The target is a nucleotidyltransferase-like protein from Marinimicrobium, possibly a single domain of it. The site combines helical surface, rich in aromatic, aliphatic and acidic side chains, with a stretch of loop. The binder is a nanobody.

Target sequence: MTNNDLDRLSAHLANRFPELEICALIGSRARGDAHPDSDWDFAIQWVKAPNDTWSTLTQTETLRLDLANWLSVPAEAIDLVELPTAGLAMRAAVAEEGLPLITRLPWFHFLSRTWRDLEEHYWNDVYAA

Starting nanobody: QVQLQESGGGLVQPGGSLRLSCAASGRTFSVFYMSWFRQAPGKEREFVATAMVRHDRTFYADSVQGRFTVSRDNAKNTVYLQMNSLKPEDTAVYYCAIYGRTSGGIPLFYWGQGTQVTVSS

Residues are numbered sequentially along each chain, without an antibody numbering scheme. All structures and effects are computed, not measured, and each outcome reflects how a prediction model rates the interface. Each mutant is made from and compared with the current lead, initially the starting nanobody.

The first mutant carries F59G in CDR2, and the modelled interface improves greatly. The phenylalanine lies against target P100 and T103, whereas glycine only grazes T103. Nearby, binder H55 gains contact with target G98, and binder R57 forms a hydrogen bond to target N3. Removing the ring may let CDR2 settle more closely against the target, outweighing the lost packing. This mutant becomes the current lead.

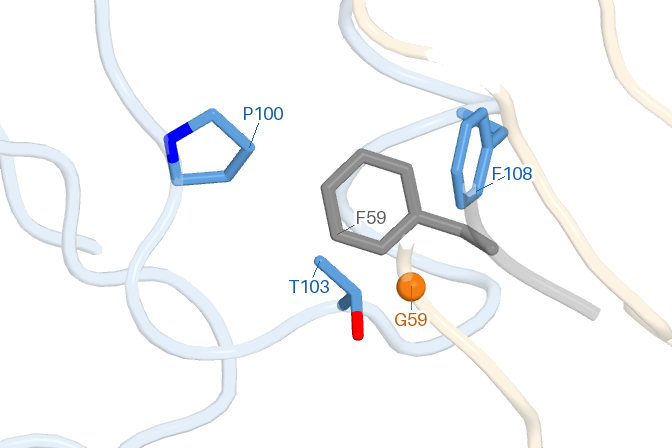
F59G beside target P100, T103 and F108, with the old side chain in gray, the new one in orange and target residues in blue. Here and below, any dashes link polar atoms that lie close in one sampled model; only those that persist from model to model count as bonds in the text.

With M52L, also in CDR2, the nanobody is much less likely to bind, by the model. Methionine rests on target P100, but leucine finds no consistent partner, and binder H55 loses its contact with target G98. Both side chains are hydrophobic, so the difference is probably shape: leucine, forked at its gamma carbon, may fit this spot poorly. M52 stays.

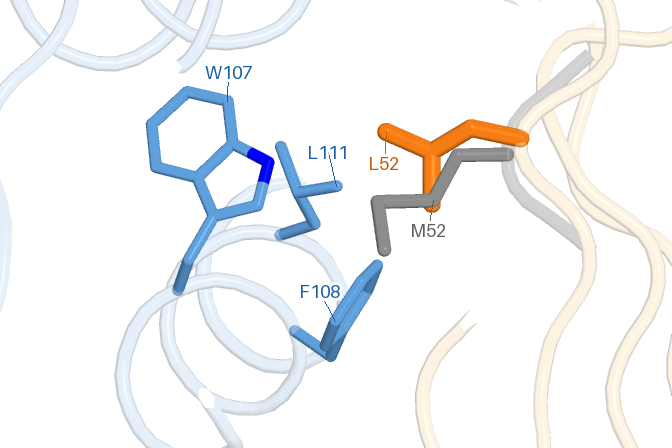
M52L, with the old binder laid onto the new pose, near target W107, F108 and L111.

The CDR3 pair Y99I and L108I ranks far worse. Binder Y99 packs against target L111, S112 and W115 and hydrogen-bonds to S112, while isoleucine retains only the W115 contact. The backbone hydrogen bonds from binder positions 100 and 108 to target W115 also disappear. Beta-branched residues could distort the loop here, but this mutant cannot apportion the damage between them. Neither is kept.

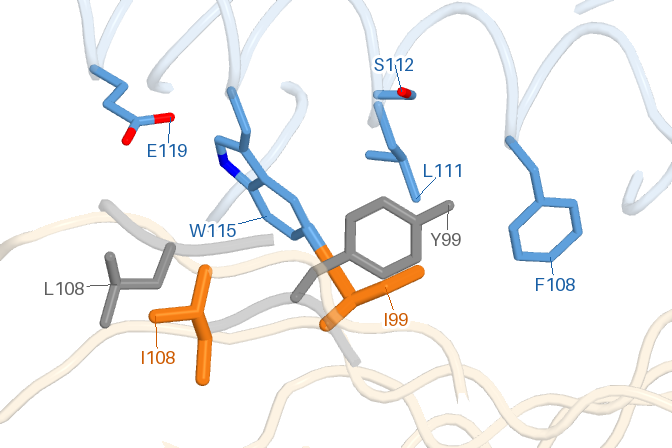
Y99I and L108I with target F108, L111, S112, W115 and E119.

Combining G100M and P107F in CDR3 is computed to be unfavorable. Binder G100 makes a backbone hydrogen bond to target W115, whereas methionine makes no lasting contact. At binder position 107, proline lies against target L118 and E119, and phenylalanine against W115 and L118. Glycine and proline both have unusual backbone preferences, so replacing either may disturb the shape of the loop. The current lead stands.

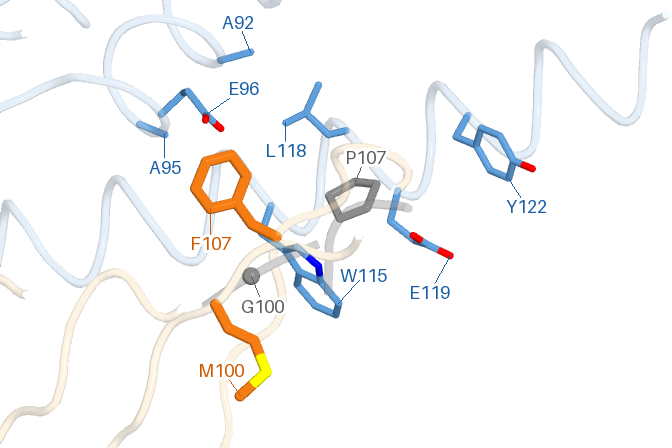
G100M and P107F among target A92, A95, E96, W115, L118, E119 and Y122.

The modelled interface deteriorates when R101Q and F109L are made together in CDR3. Binder R101 forms a salt bridge with target E96, which the neutral glutamine hardly reaches. Binder F109 covers target S112 and W115, but the smaller leucine meets only S112. Losing either the charge pair or the aromatic contact could account for the result, and both replacements are dropped.

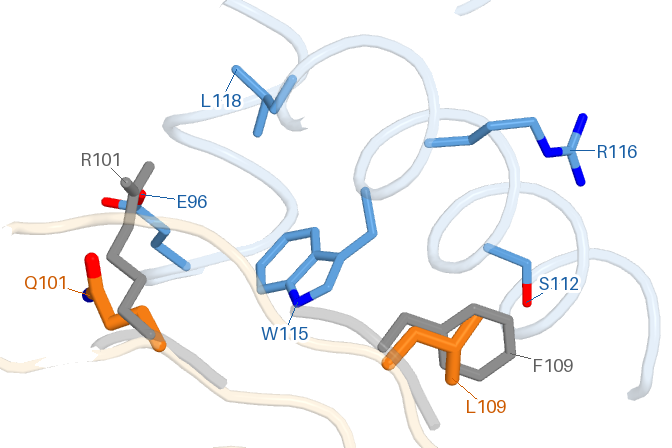
R101Q and F109L with target E96, S112, W115, R116 and L118.

Y99L alone is expected to hurt severely. Leucine preserves contact with target L111 and W115 but loses S112, having no hydroxyl to bond with it. Binder Y33 also loses its hydrogen bond to the backbone of target A95. As with the earlier isoleucine, hydrophobic character seems insufficient: the position appears to need tyrosine's reach and polar tip. Y99 is retained.

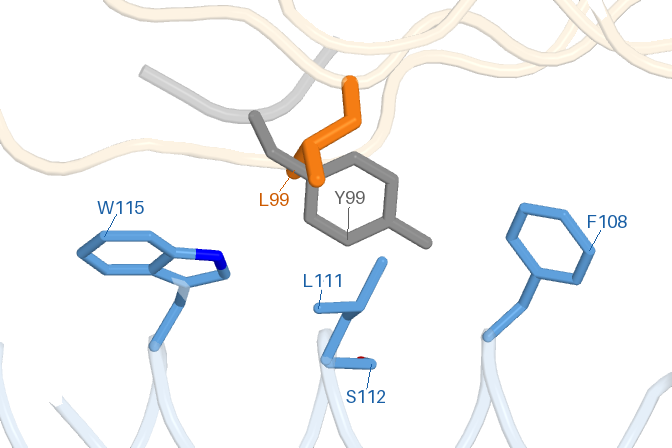
Y99L beside target F108, L111, S112 and W115.

In CDR1, F32G ranks much worse. The phenylalanine spans target E96 and W115, and glycine holds on to neither. The hydrogen bonds from binder Y33 to target A95 and from binder G100 to target W115 are lost too. Unlike the ring at position 59, this one probably supports the interactions around it, and it stays.

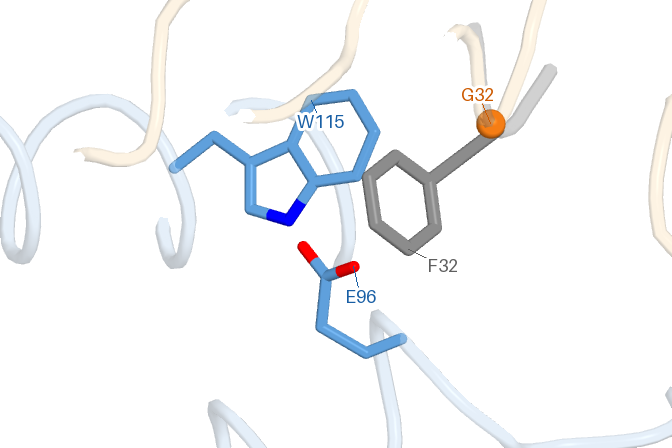
F32G with target E96 and W115.

The CDR2 replacement G59N is computed to be strongly unfavorable. Asparagine packs against target T103, which glycine scarcely meets, yet more distant contacts suffer: binder Y99 loses its hydrogen bond to target S112, and binder G100 its bond to target W115. Together with the phenylalanine result, this suggests that a side chain here shifts the way the whole nanobody sits. Glycine is kept.

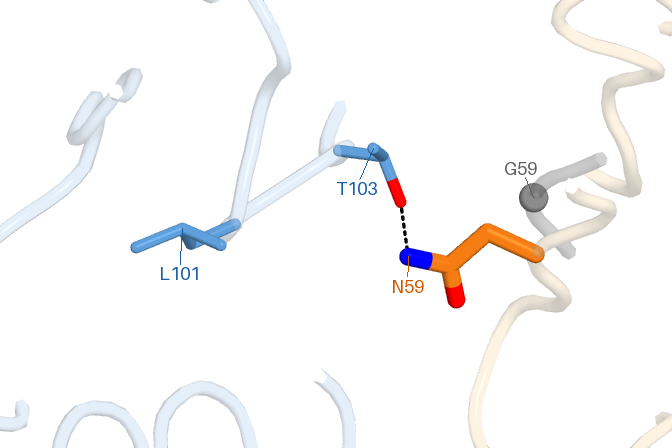
G59N next to target L101 and T103.

S35P, at the end of CDR1, makes the nanobody more likely to bind, by the model. Serine only brushes target F108, while proline packs against it, and binder Y33 gains contact with target W107. The nonpolar proline ring plausibly suits an aromatic neighbor better than a hydroxyl does. This mutant, carrying F59G and S35P, becomes the current lead.

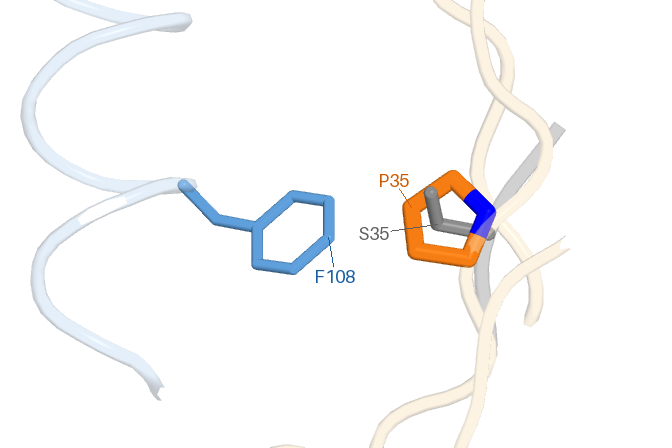
S35P beside target F108.

The modelled interface improves with M52I in CDR2 and I106L in CDR3. At binder position 52, methionine touches target P100 and T103 in the current lead, and isoleucine keeps P100, the contact that leucine failed to hold. At binder position 106, leucine lies against target Y122 and W123 just as isoleucine does, while neighboring P107 gains contact with target Y122. A subtle adjustment of fit is possible, but the contacts do not clearly explain the gain or assign it to either replacement. Both enter the current lead.

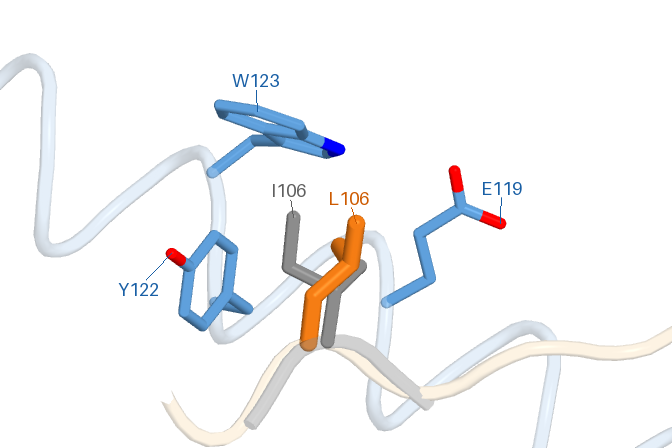
I106L with target E119, Y122 and W123.

A mutant with F32N in CDR1 and H55M in CDR2 ranks far worse. Asparagine hydrogen-bonds to the backbone of target E96 but gives up the ring's packing on E96 and W115. Binder H55 nestles against target A30, G98 and L99 and hydrogen-bonds to the backbone of E97 and G98. Methionine, lacking the ring nitrogens, keeps only L99. Either loss could be costly, and the pair is discarded.

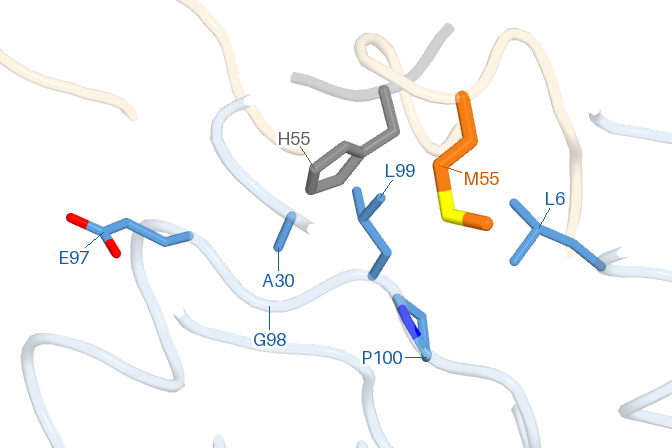
H55M among target L6, A30, E97, G98, L99 and P100.

Pairing F32I in CDR1 with L108Y in CDR3 is expected to hurt greatly. Isoleucine at binder position 32 makes no stable contact, leaving the phenylalanine's place on target E96 and W115 unfilled. At binder position 108, tyrosine packs on target W115 and hydrogen-bonds to E119, but the backbone bond to W115 is gone. The result agrees with a need for F32, although the tyrosine may contribute to it. Neither replacement is carried forward.

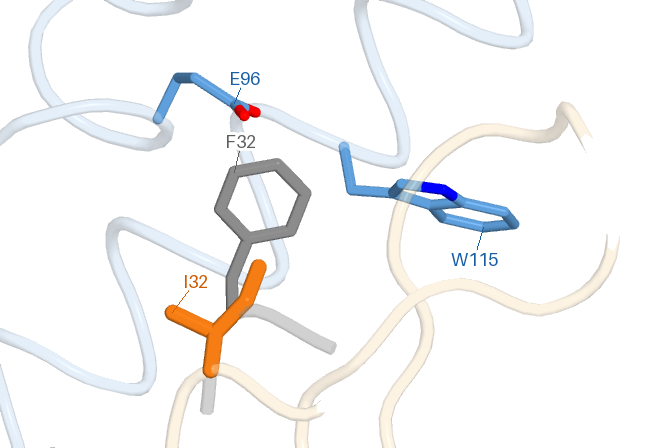
F32I beside target E96 and W115.

With H55Y and G59E together in CDR2, the modelled interface deteriorates sharply. Tyrosine still packs along the target loop and bonds to the backbone of E97, but trades histidine's hydrogen bond to G98 for one to A30. Glutamate reaches past glycine's faint contact with target T103 to lie against target P106 and W107, bonding to the backbone of W107 and F108. Meanwhile, binder F37, F47 and T50 lose contacts with target L105, T103 and F108, respectively. The new bonds seem to come at the price of displaced packing, for which either replacement could be responsible. The current lead is unchanged.

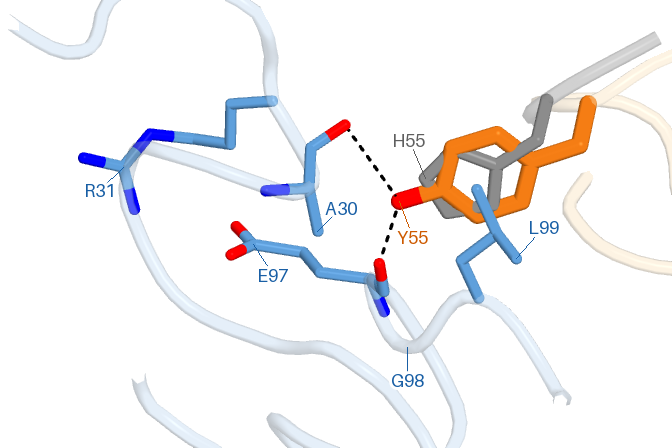
H55Y with target A30, R31, E97, G98 and L99.

P35R in CDR1 is computed to be highly unfavorable. Proline sits against target F108, but the model cannot place the arginine mutant with confidence, so its contacts are unknown. A long, charged side chain may be hard to accommodate on this hydrophobic patch. Proline stays.

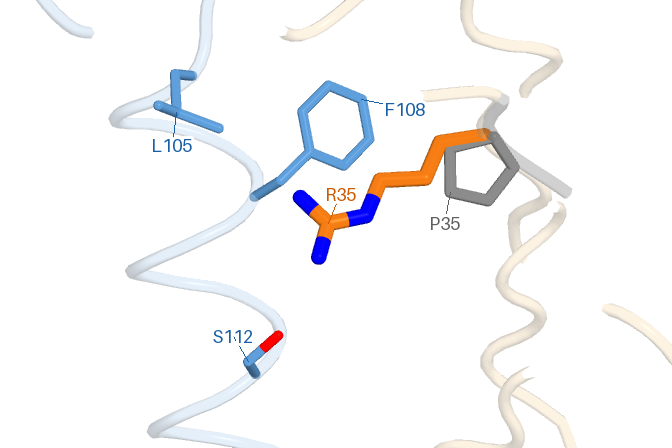
P35R, with the mutant laid onto the earlier design's pose, near target L105, F108 and S112.

The CDR2 replacement T50N ranks worse. Both residues pack against target F108, although binder H55 loses contact with target G98 in the mutant. Threonine's methyl group may suit the aromatic ring better than an amide does, but the contacts leave the cause uncertain. T50 is retained.

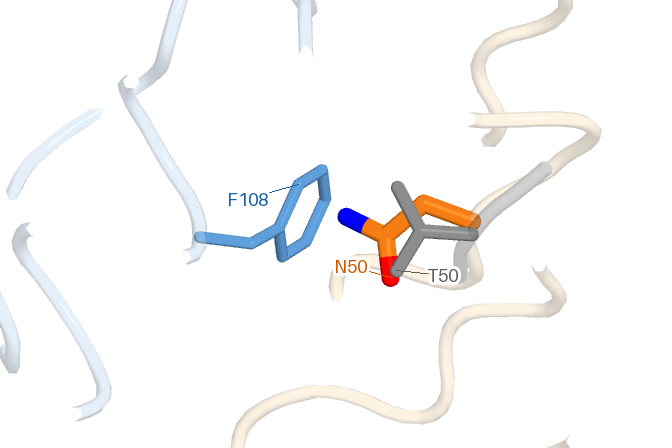
T50N next to target F108.

The reversion P35S leaves the modelled interface essentially unchanged. Serine again makes only glancing contact with target F108, where proline packs, and binder Y33 gains contact with target W115. Proline's earlier advantage may therefore depend on the rest of the sequence, which now includes M52I and I106L. The current lead keeps P35.

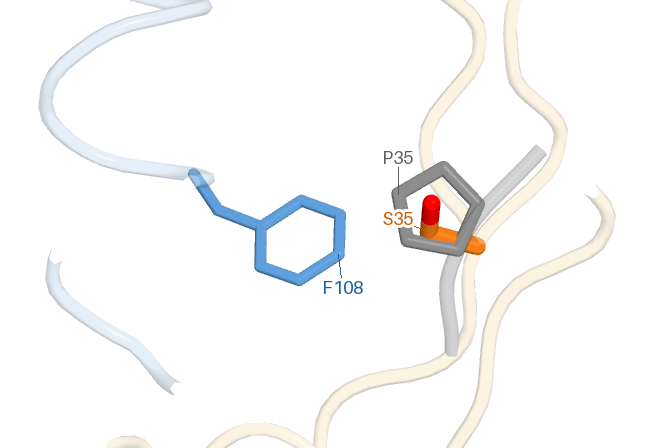
P35S beside target F108.

The best design overall carries S35P, M52I, F59G and I106L. It ranks far better than the starting nanobody, and its interface is predicted with confidence.

Final sequence: QVQLQESGGGLVQPGGSLRLSCAASGRTFSVFYMPWFRQAPGKEREFVATAIVRHDRTGYADSVQGRFTVSRDNAKNTVYLQMNSLKPEDTAVYYCAIYGRTSGGLPLFYWGQGTQVTVSS

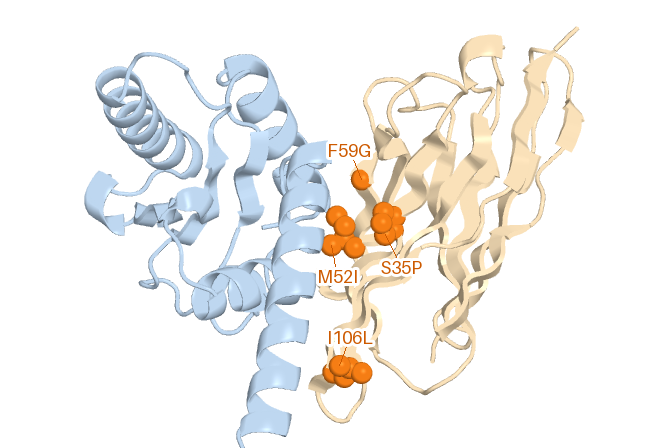
The whole final complex, with the target in pale blue, the binder in pale orange and side chains that differ from the start as orange spheres.

Against this target, the predictions favor a binder that surrounds W115 and covers the neighboring helical surface. The clearest side-chain preferences are phenylalanine at binder position 32, spanning target E96 and W115, and tyrosine at 99, adding a hydrogen bond to target S112. Binder G100 and L108 supply backbone bonds to target W115, P107 and F109 pack around it, R101 pairs with target E96, and L106 meets target Y122 and W123. These CDR3 residues are tested only in paired replacements, so their individual importance is less certain.

Target F108 is best met by compact residues, proline or serine at binder position 35 and threonine at 50, alongside framework F37 and F47. Along the target loop, the favored arrangement has isoleucine or methionine at binder position 52 against target P100, histidine at 55 bonding to the backbone of target E97 and G98, and glycine at 59. Binder R57, never varied, adds a salt bridge to target D7.

The predictions argue against removing the aromatic rings at binder positions 32 and 99, and against arginine at 35, asparagine at 50, leucine at 52, or any of the side chains tried at 59. A new local contact is a poor bargain when it unsettles the interactions that seat the rest of the nanobody.